Biochemist: The target is the putative ribosomal N-acetyltransferase YdaF from Bacillota.

Target sequence: MSDINFTPFPVLITERLNLRQIVIEDMDEFFILKSDERLLKYYNAKPKTYEESRRKLLVLNDDIGKNESITWGITFKNENKLIGSICFWNISRNESKAEVGYELMVDWQGKGIMQEAIKAVIKYGFKDMRLSIIEAVPDPGNSKSVKLLERNNFLKGESFYETDPSDGKVLERSIYSLTNNYL

Starting minibinder sequence: MDFDIERIAGLSRDEQLEASMAAVRAIARSDDFSDADFEFLEQLRSLLSKFSERESRSIMRAIRSLL

Predicted structure:
């Protein structure tokens, strides 16, 4: 039986980072994450408006309260400014798996920040959520994401085709998987 | 748009998947993304939670990109 419970919010602390719940006071930075086209080019997503981003934040936090997904905001320990996010979504209790997603502001990429964050989140997913499998579905052109997954021992697996609902473009996506070796 | 979650919920399992993707595409193609569209997509996420991840993966990803 899965004991997934995100209340109280499971703050994760790493060497440099505080992984905390994203709050309404983070909206300016959250809006950047949802609208910066350099980040969005790999996700088949249109930039969101500020109000659409605010509505998304409310949905994300409602999902946390219902244990349906969890999103951590990434900050440095000494600075309470949001620089990225990492989440588990598409949680399947029957299959004991979840999909990890992440984003980091462009200016903070390439500094080992997401490596530090994903390591903590993987540990939480396996030990606290008791997931058997963590999956990721990066755009194959997003070489930084693919390298991050491979560095964390994700294995490239089956592919599927995804049709962009807005323009009909078909994209091939590969599922990367990490199996829980703590079981 | 006039999407009806109860109509979709009343369809057979396979028809629910087909009708769900059709509704998502219609919302995605519209220039108007209304509060009703947003609420419908939330209801659709809930309805589709009964399907396996593999069955619903494409639809759930499309919904996530719209929300």
């Amino acid at each position: 039986m899965s004991d997934i419970n995100f209340t109280p919010f499971p703050v994760l602390i790493t060497e440099r980072l505080n992984l905390r719940q994203i709050v309404i006071e983070d909206m300016d930075e959250f809006f950047i994450l949802k609208s910066d086209e350099r980040l969005l080019k790999y996700y088949n997503a249109k930039p969101k408006t500020y109000e659409e981003s605010r509505r998304k934040l409310l949905v994300l936090n409602d999902d946390i309260g219902k244990n349906e997904s969890i999103t951590w905001g990434i900050t440095f320990k000494n600075e309470n400014k949001l620089i990225g996010s990492i989440c588990f979504w598409n949680i399947s209790r029957n299959e004991s798996k979840a999909e990890v997603g992440y984003e980091l502001m462009v200016d903070w990429q390439g500094k080992g920040i997401m490596q530090e964050a994903i390591k903590a989140v993987i540990k939480y997913g396996f030990k606290d959520m008791r997931l058997s499998i963590i999956e990721a579905v990066p755009d194959p052109g997003n070489s930084k994401s693919v390298k991050l997954l491979e560095r964390n021992n994700f294995l490239k697996g089956e592919s599927f085709y995804e049709t962009d609902p807005s323009d009909g473009k078909v994209l091939e996506r590969s599922i990367y998987s990490l199996t829980n070796n703590y079981l | 748009m006039d999407f009806d979650i109860e109509r979709i919920a009343g369809l057979s399992r396979d028809e629910q998947l087909e009708a769900s993707m059709a509704a998502v595409r219609a919302i995605a193609r519209s220039d108007d993304f209304s509060d009703a569209d947003f609420e419908f997509l939330e209801q659709l996420r809930s309805l589709l939670s009964k399907f396996s991840e593999r069955e619903s993966r494409s639809i759930m990803r499309a919904i996530r990109s719209l929300l």

Structural biologist: All the structures and binding changes here are computed predictions, not measurements.

Biochemist: What does R45N do, in the binder's third helix?

Structural biologist: It is predicted to weaken binding. Binder Arg45 forms a salt bridge with target Asp63, which a short, neutral asparagine cannot reproduce. That may be the cause, but the mutant's placement is too uncertain to read new contacts. The starting design remains the current lead.

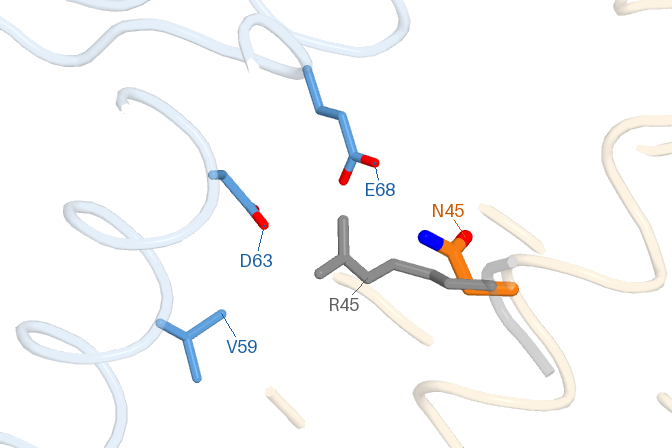
R45N is shown with the old side chain in gray, the new one in orange, and target Val59, Asp63 and Glu68 in blue. Each close-up shows one of several predicted models, with close polar atoms joined by dashes; the text counts only contacts that most of the models share.

Biochemist: And L67R, at the binder's C-terminus?

Structural biologist: Predicted affinity hardly moves, so leucine stays. Its backbone hydrogen bond to target Lys48 gives way to an arginine salt bridge with target Asp63. Binder Arg45 switches from that aspartate to target Glu68, and binder Ser65 takes over the bond to the lysine, so the contacts seem mostly reshuffled.

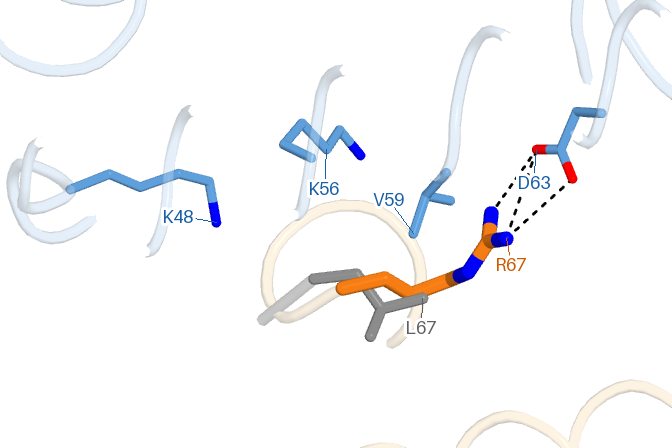
L67R is shown with target Lys48, Lys56, Val59 and Asp63.

Biochemist: How does R45M fare?

Structural biologist: It comes out behind in the prediction and is dropped, with no reliable pose to inspect. Neither a polar nor a hydrophobic neutral residue has replaced binder Arg45 well, suggesting that its charge matters opposite target Asp63.

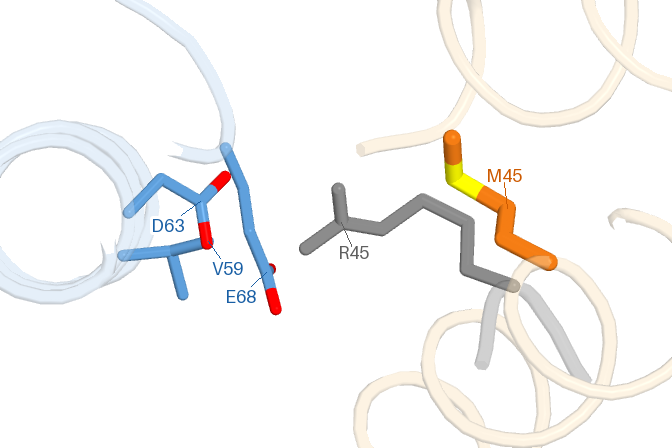
R45M is shown with target Val59, Asp63 and Glu68.

Biochemist: What about L67D?

Structural biologist: Predicted affinity decreases, and the current lead stands. Binder Leu67 bonds to target Lys48 through its backbone, which aspartate could also do in principle. The mutant cannot be placed with confidence, so the contacts leave this loss unexplained.

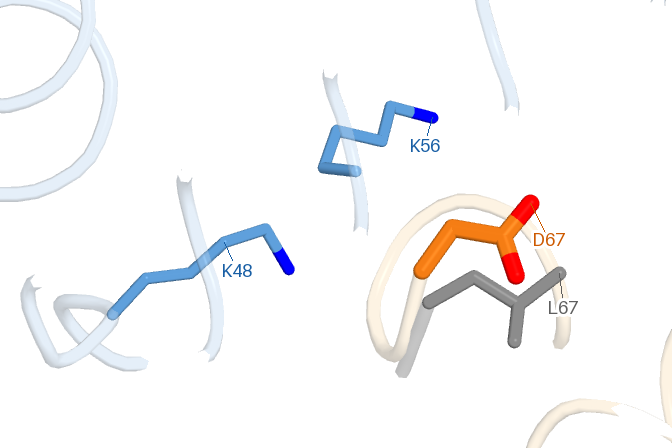
L67D is shown with target Lys48 and Lys56.

Biochemist: What happens with R29W, in the second helix?

Structural biologist: The prediction is about level, and the substitution is not kept. Binder Arg29 only grazes target Pro165 and Ser166. Tryptophan hydrogen bonds to that proline's backbone, but binder Arg25 stops resting against the proline, perhaps cancelling the gain.

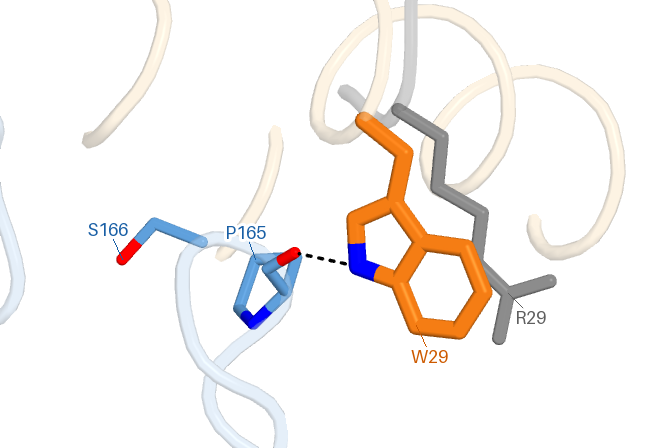
R29W is shown with target Pro165 and Ser166.

Biochemist: And E42F, in the third helix?

Structural biologist: This is predicted to strengthen binding, and the mutant becomes the current lead. Both side chains lie against Val59 on a target helix, but an aromatic ring probably suits that hydrophobic neighbor better than a carboxylate does. Binder Ser65 also gains a backbone hydrogen bond to target Lys48.

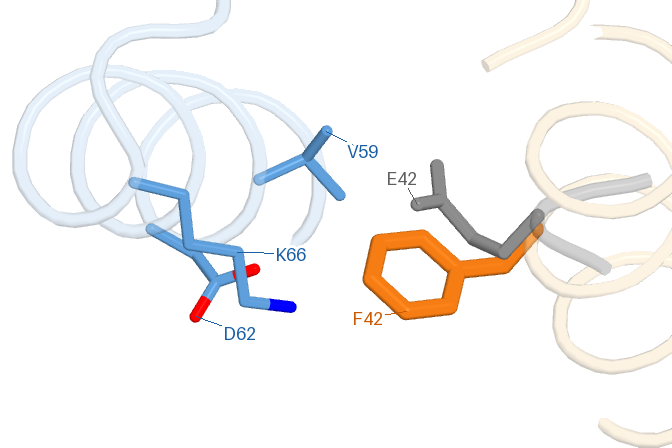
E42F is shown with target Val59, Asp62 and Lys66.

Biochemist: What does F51R do, in the loop before the fourth helix?

Structural biologist: It leaves predicted binding much the same and is set aside. Neither residue makes a lasting contact with the target, and a new contact between binder Phe33 and target Glu52 brings no evident benefit.

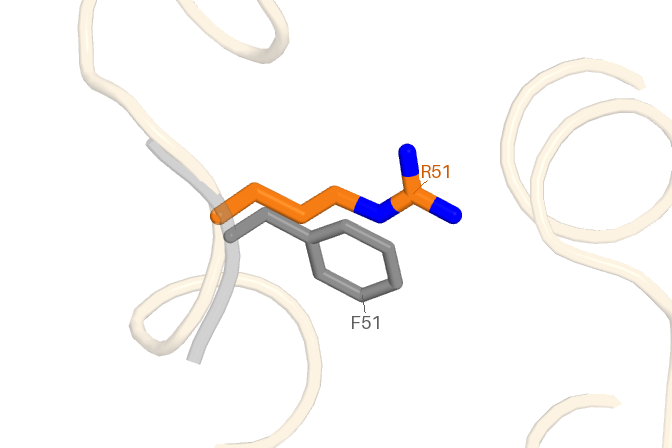
F51R is shown with no target residue near enough to draw.

Biochemist: How about E53D, in the fourth helix?

Structural biologist: It roughly ties in the prediction, so glutamate stays. Binder Glu53 has a hydrogen bond to target Asn90 and a salt bridge to target Lys97, and the shorter aspartate loses both. Either they contribute little, or gains elsewhere compensate, including a salt bridge from binder Arg57 to target Glu99.

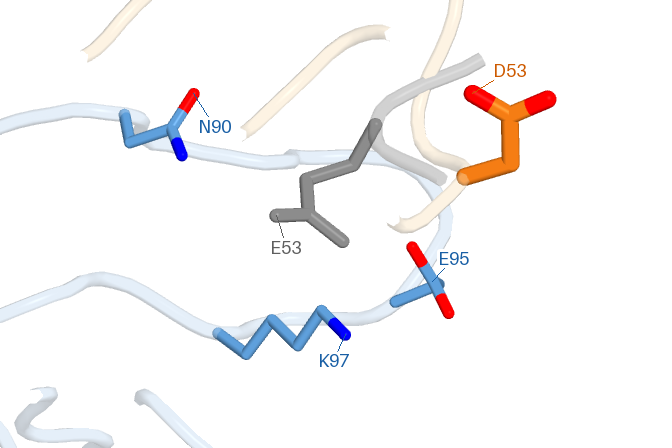
E53D is shown with target Asn90, Glu95 and Lys97.

Biochemist: And E53V?

Structural biologist: Predicted affinity increases sharply, making this the current lead, with E42F retained. In place of the glutamate's polar contacts, valine nestles against target Glu95 and Lys97 and makes a backbone hydrogen bond to Glu95. Binder Met60 also settles against target Asn90. A compact, uncharged side chain plausibly fits beside the target's acidic Glu95 better than either glutamate or aspartate.

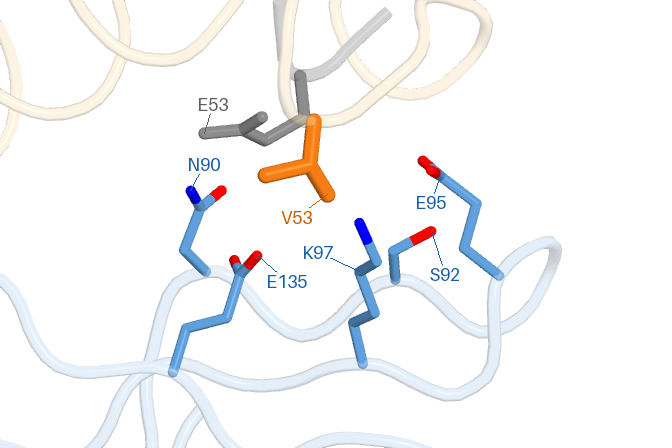
E53V is shown with target Asn90, Ser92, Glu95, Lys97 and Glu135.

Biochemist: What about R64K, further along that helix?

Structural biologist: There is no real change in predicted binding, and arginine stays. Both residues lean on target Trp89 and form a backbone hydrogen bond with target Lys56, despite its nearby positive charge. Lysine appears to do the same job.

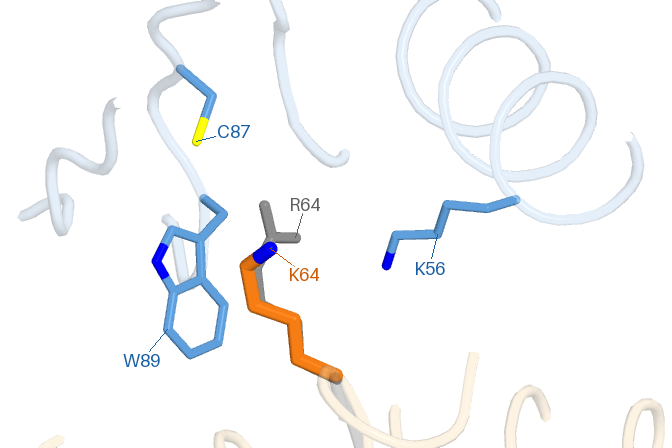
R64K is shown with target Lys56, Cys87 and Trp89.

Biochemist: How does R25A+A62Q fare, across the second and fourth helices?

Structural biologist: The pair comes out about even in the prediction and is not carried forward. Both original residues sit against Pro165 in a target loop. Their replacements only brush it, with the glutamine also skimming target Thr163, so close packing from these two positions seems dispensable.

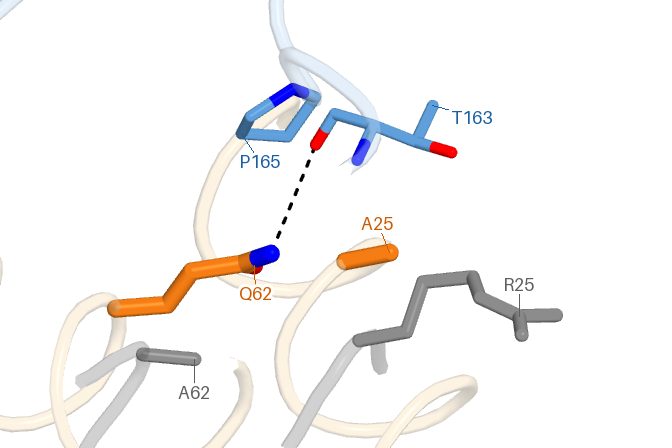
R25A+A62Q is shown with target Thr163 and Pro165.

Biochemist: And R61K, in the fourth helix?

Structural biologist: Predicted affinity holds steady, leaving the current lead in place. Binder Arg61 forms salt bridges with target Glu99 and Glu162 and lies against target Trp89, Val137 and Phe160. Of these, lysine keeps only the tryptophan contact. New packing elsewhere, including binder Met21 and Val24 against target Pro165, may make up the difference.

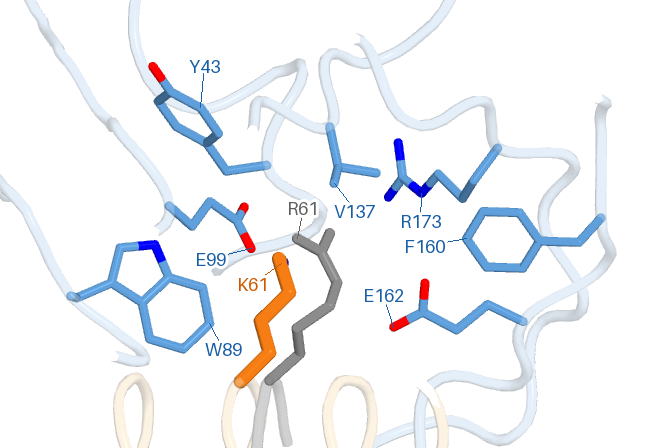
R61K is shown with target residues including Trp89, Glu99, Val137, Phe160 and Glu162.

Biochemist: What does R57V do, one turn earlier?

Structural biologist: It is predicted to weaken binding greatly and is discarded. Binder Arg57 pairs with target Glu135 while lying against target Phe160 and Ile175, all on strands. Valine touches target Val137 and Phe160 but cannot form the salt bridge, and binder Val53 loses its packing against target Glu95. Hydrophobic contact alone seems insufficient in this acidic patch.

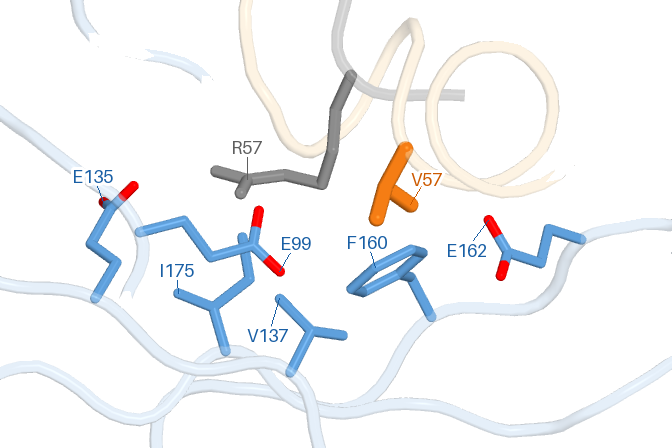
R57V is shown with target residues including Glu135, Val137, Phe160 and Ile175.

Biochemist: What does L67R do on the current lead, with E42F+E53V present?

Structural biologist: Here it falls far behind in the prediction and is dropped. Binder Leu67 now only skims target Lys56 and Val59, whereas arginine presses against that valine and pairs with target Asp63. Meanwhile binder Phe42, Arg57 and Arg61 lose packing with target Val59, Phe160 and Val137, respectively. The new contacts may displace more useful ones, so a substitution that is neutral in one background can be costly in another.

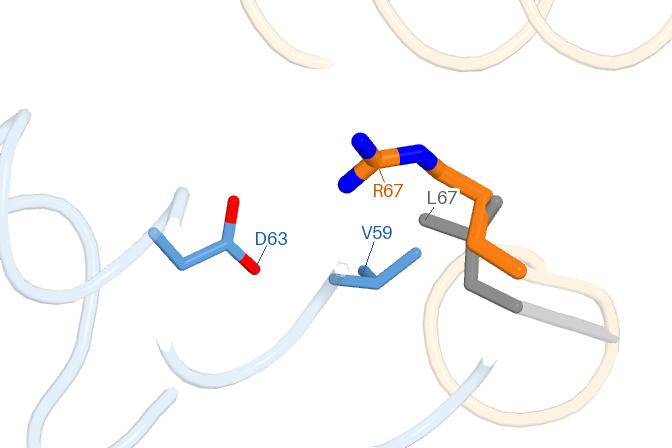
L67R is shown with target Val59 and Asp63.

Biochemist: And L67V?

Structural biologist: Predicted binding is essentially unchanged, so leucine remains. Valine makes the same glancing contacts with target Lys56 and Val59, consistent with a nonpolar terminal residue that stays largely out of the way.

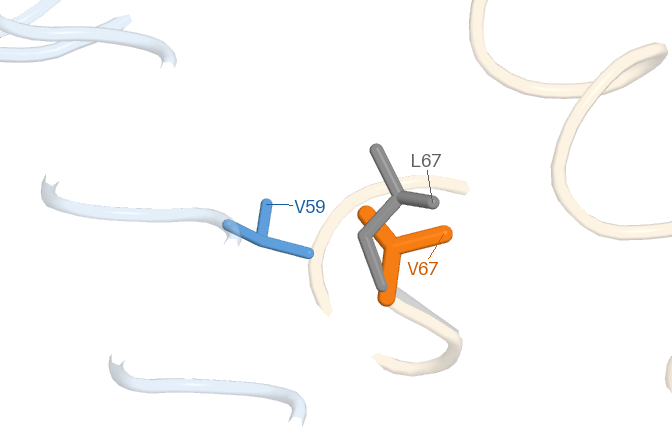
L67V is shown with target Val59.

Biochemist: What about R57N+L67V?

Structural biologist: Predicted affinity decreases steeply, and the current lead stands. Asparagine hydrogen bonds to target Glu162 but gives up the arginine's contacts with target Glu135, Phe160 and Ile175. Binder Val53 also loses its hold on target Glu95, while the terminal valine still scarcely reaches the target. Since L67V alone is neutral, losing binder Arg57 is the likely cause.

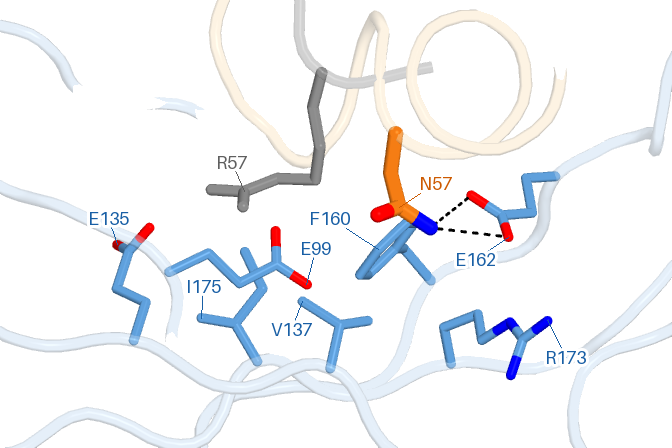
R57N is shown with target residues including Glu135, Phe160, Glu162 and Ile175.

Biochemist: How does R29K+F42Y compare?

Structural biologist: It is about level in the prediction and is not adopted. Like the arginine, binder Lys29 only grazes target Pro165. Tyrosine preserves the ring's contact with target Val59 and adds hydrogen bonds to target Asp62 and Lys66. Such bonds may gain little because they compete with water.

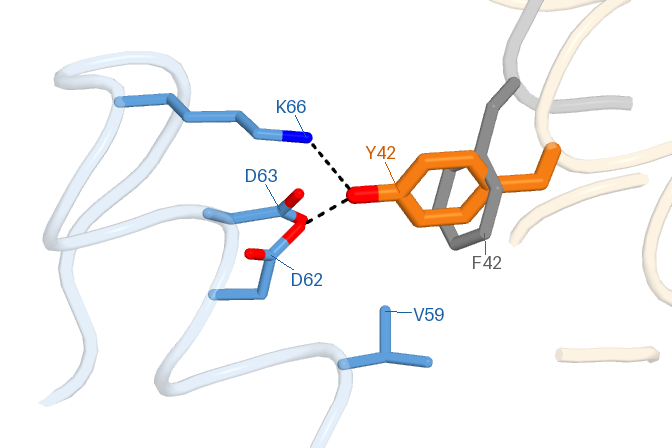
F42Y is shown with target Val59, Asp62, Asp63 and Lys66.

Biochemist: And F38Q+S58P, in the third and fourth helices?

Structural biologist: This mutant comes out ahead in the prediction and becomes the current lead. Where binder Phe38 rests against target Arg55, glutamine offers a hydrogen bond, and binder Phe33 now packs against that arginine. Binder Ser58 hardly reaches target Phe160 and Glu162, whereas proline sets its nonpolar ring against the phenylalanine. Either change could help, and neither appears alone, so the credit belongs to the pair.

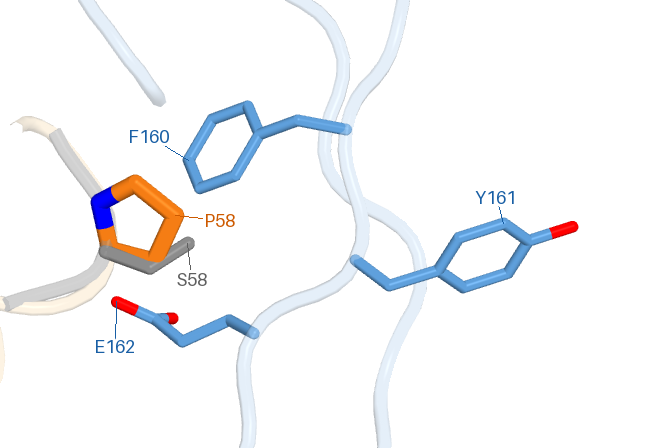
S58P is shown with target Phe160, Tyr161 and Glu162.

Biochemist: Which design is best overall?

Structural biologist: The one carrying F38Q+E42F+E53V+S58P, which is predicted to bind far more strongly than the start and has a confidently modelled interface.

Final sequence: MDFDIERIAGLSRDEQLEASMAAVRAIARSDDFSDADQEFLFQLRSLLSKFSVRESRPIMRAIRSLL

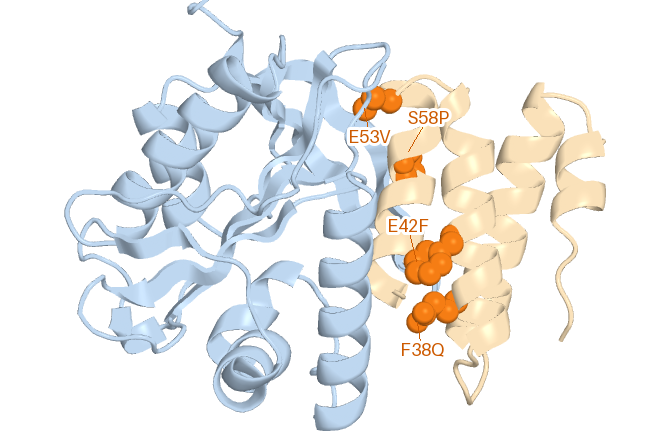
The whole final complex is shown with the target in pale blue, the binder in pale orange, and side chains that differ from the start as orange spheres.

Biochemist: So what does this target want from a binder?

Structural biologist: On the binder's fourth helix, the predictions favor a compact nonpolar residue at 53, beside target Glu95, and arginine at 57, combining salt bridges to target Glu99 and Glu135 with packing against target Phe160 and Ile175. Long basic side chains at binder positions 61 and 64 cover target Trp89, with lysine tolerated at either.

On the third helix, they favor an aromatic ring at 42 against target Val59 and arginine at 45 opposite target Asp63. Binder Gln38 and Pro58 are favored together, meeting target Arg55 and Phe160. The binder positions around target Pro165 look more forgiving.

The predictions argue against replacing binder Arg45 or Arg57 with neutral residues, and against a charged side chain at binder position 67, where leucine or valine is the safer choice.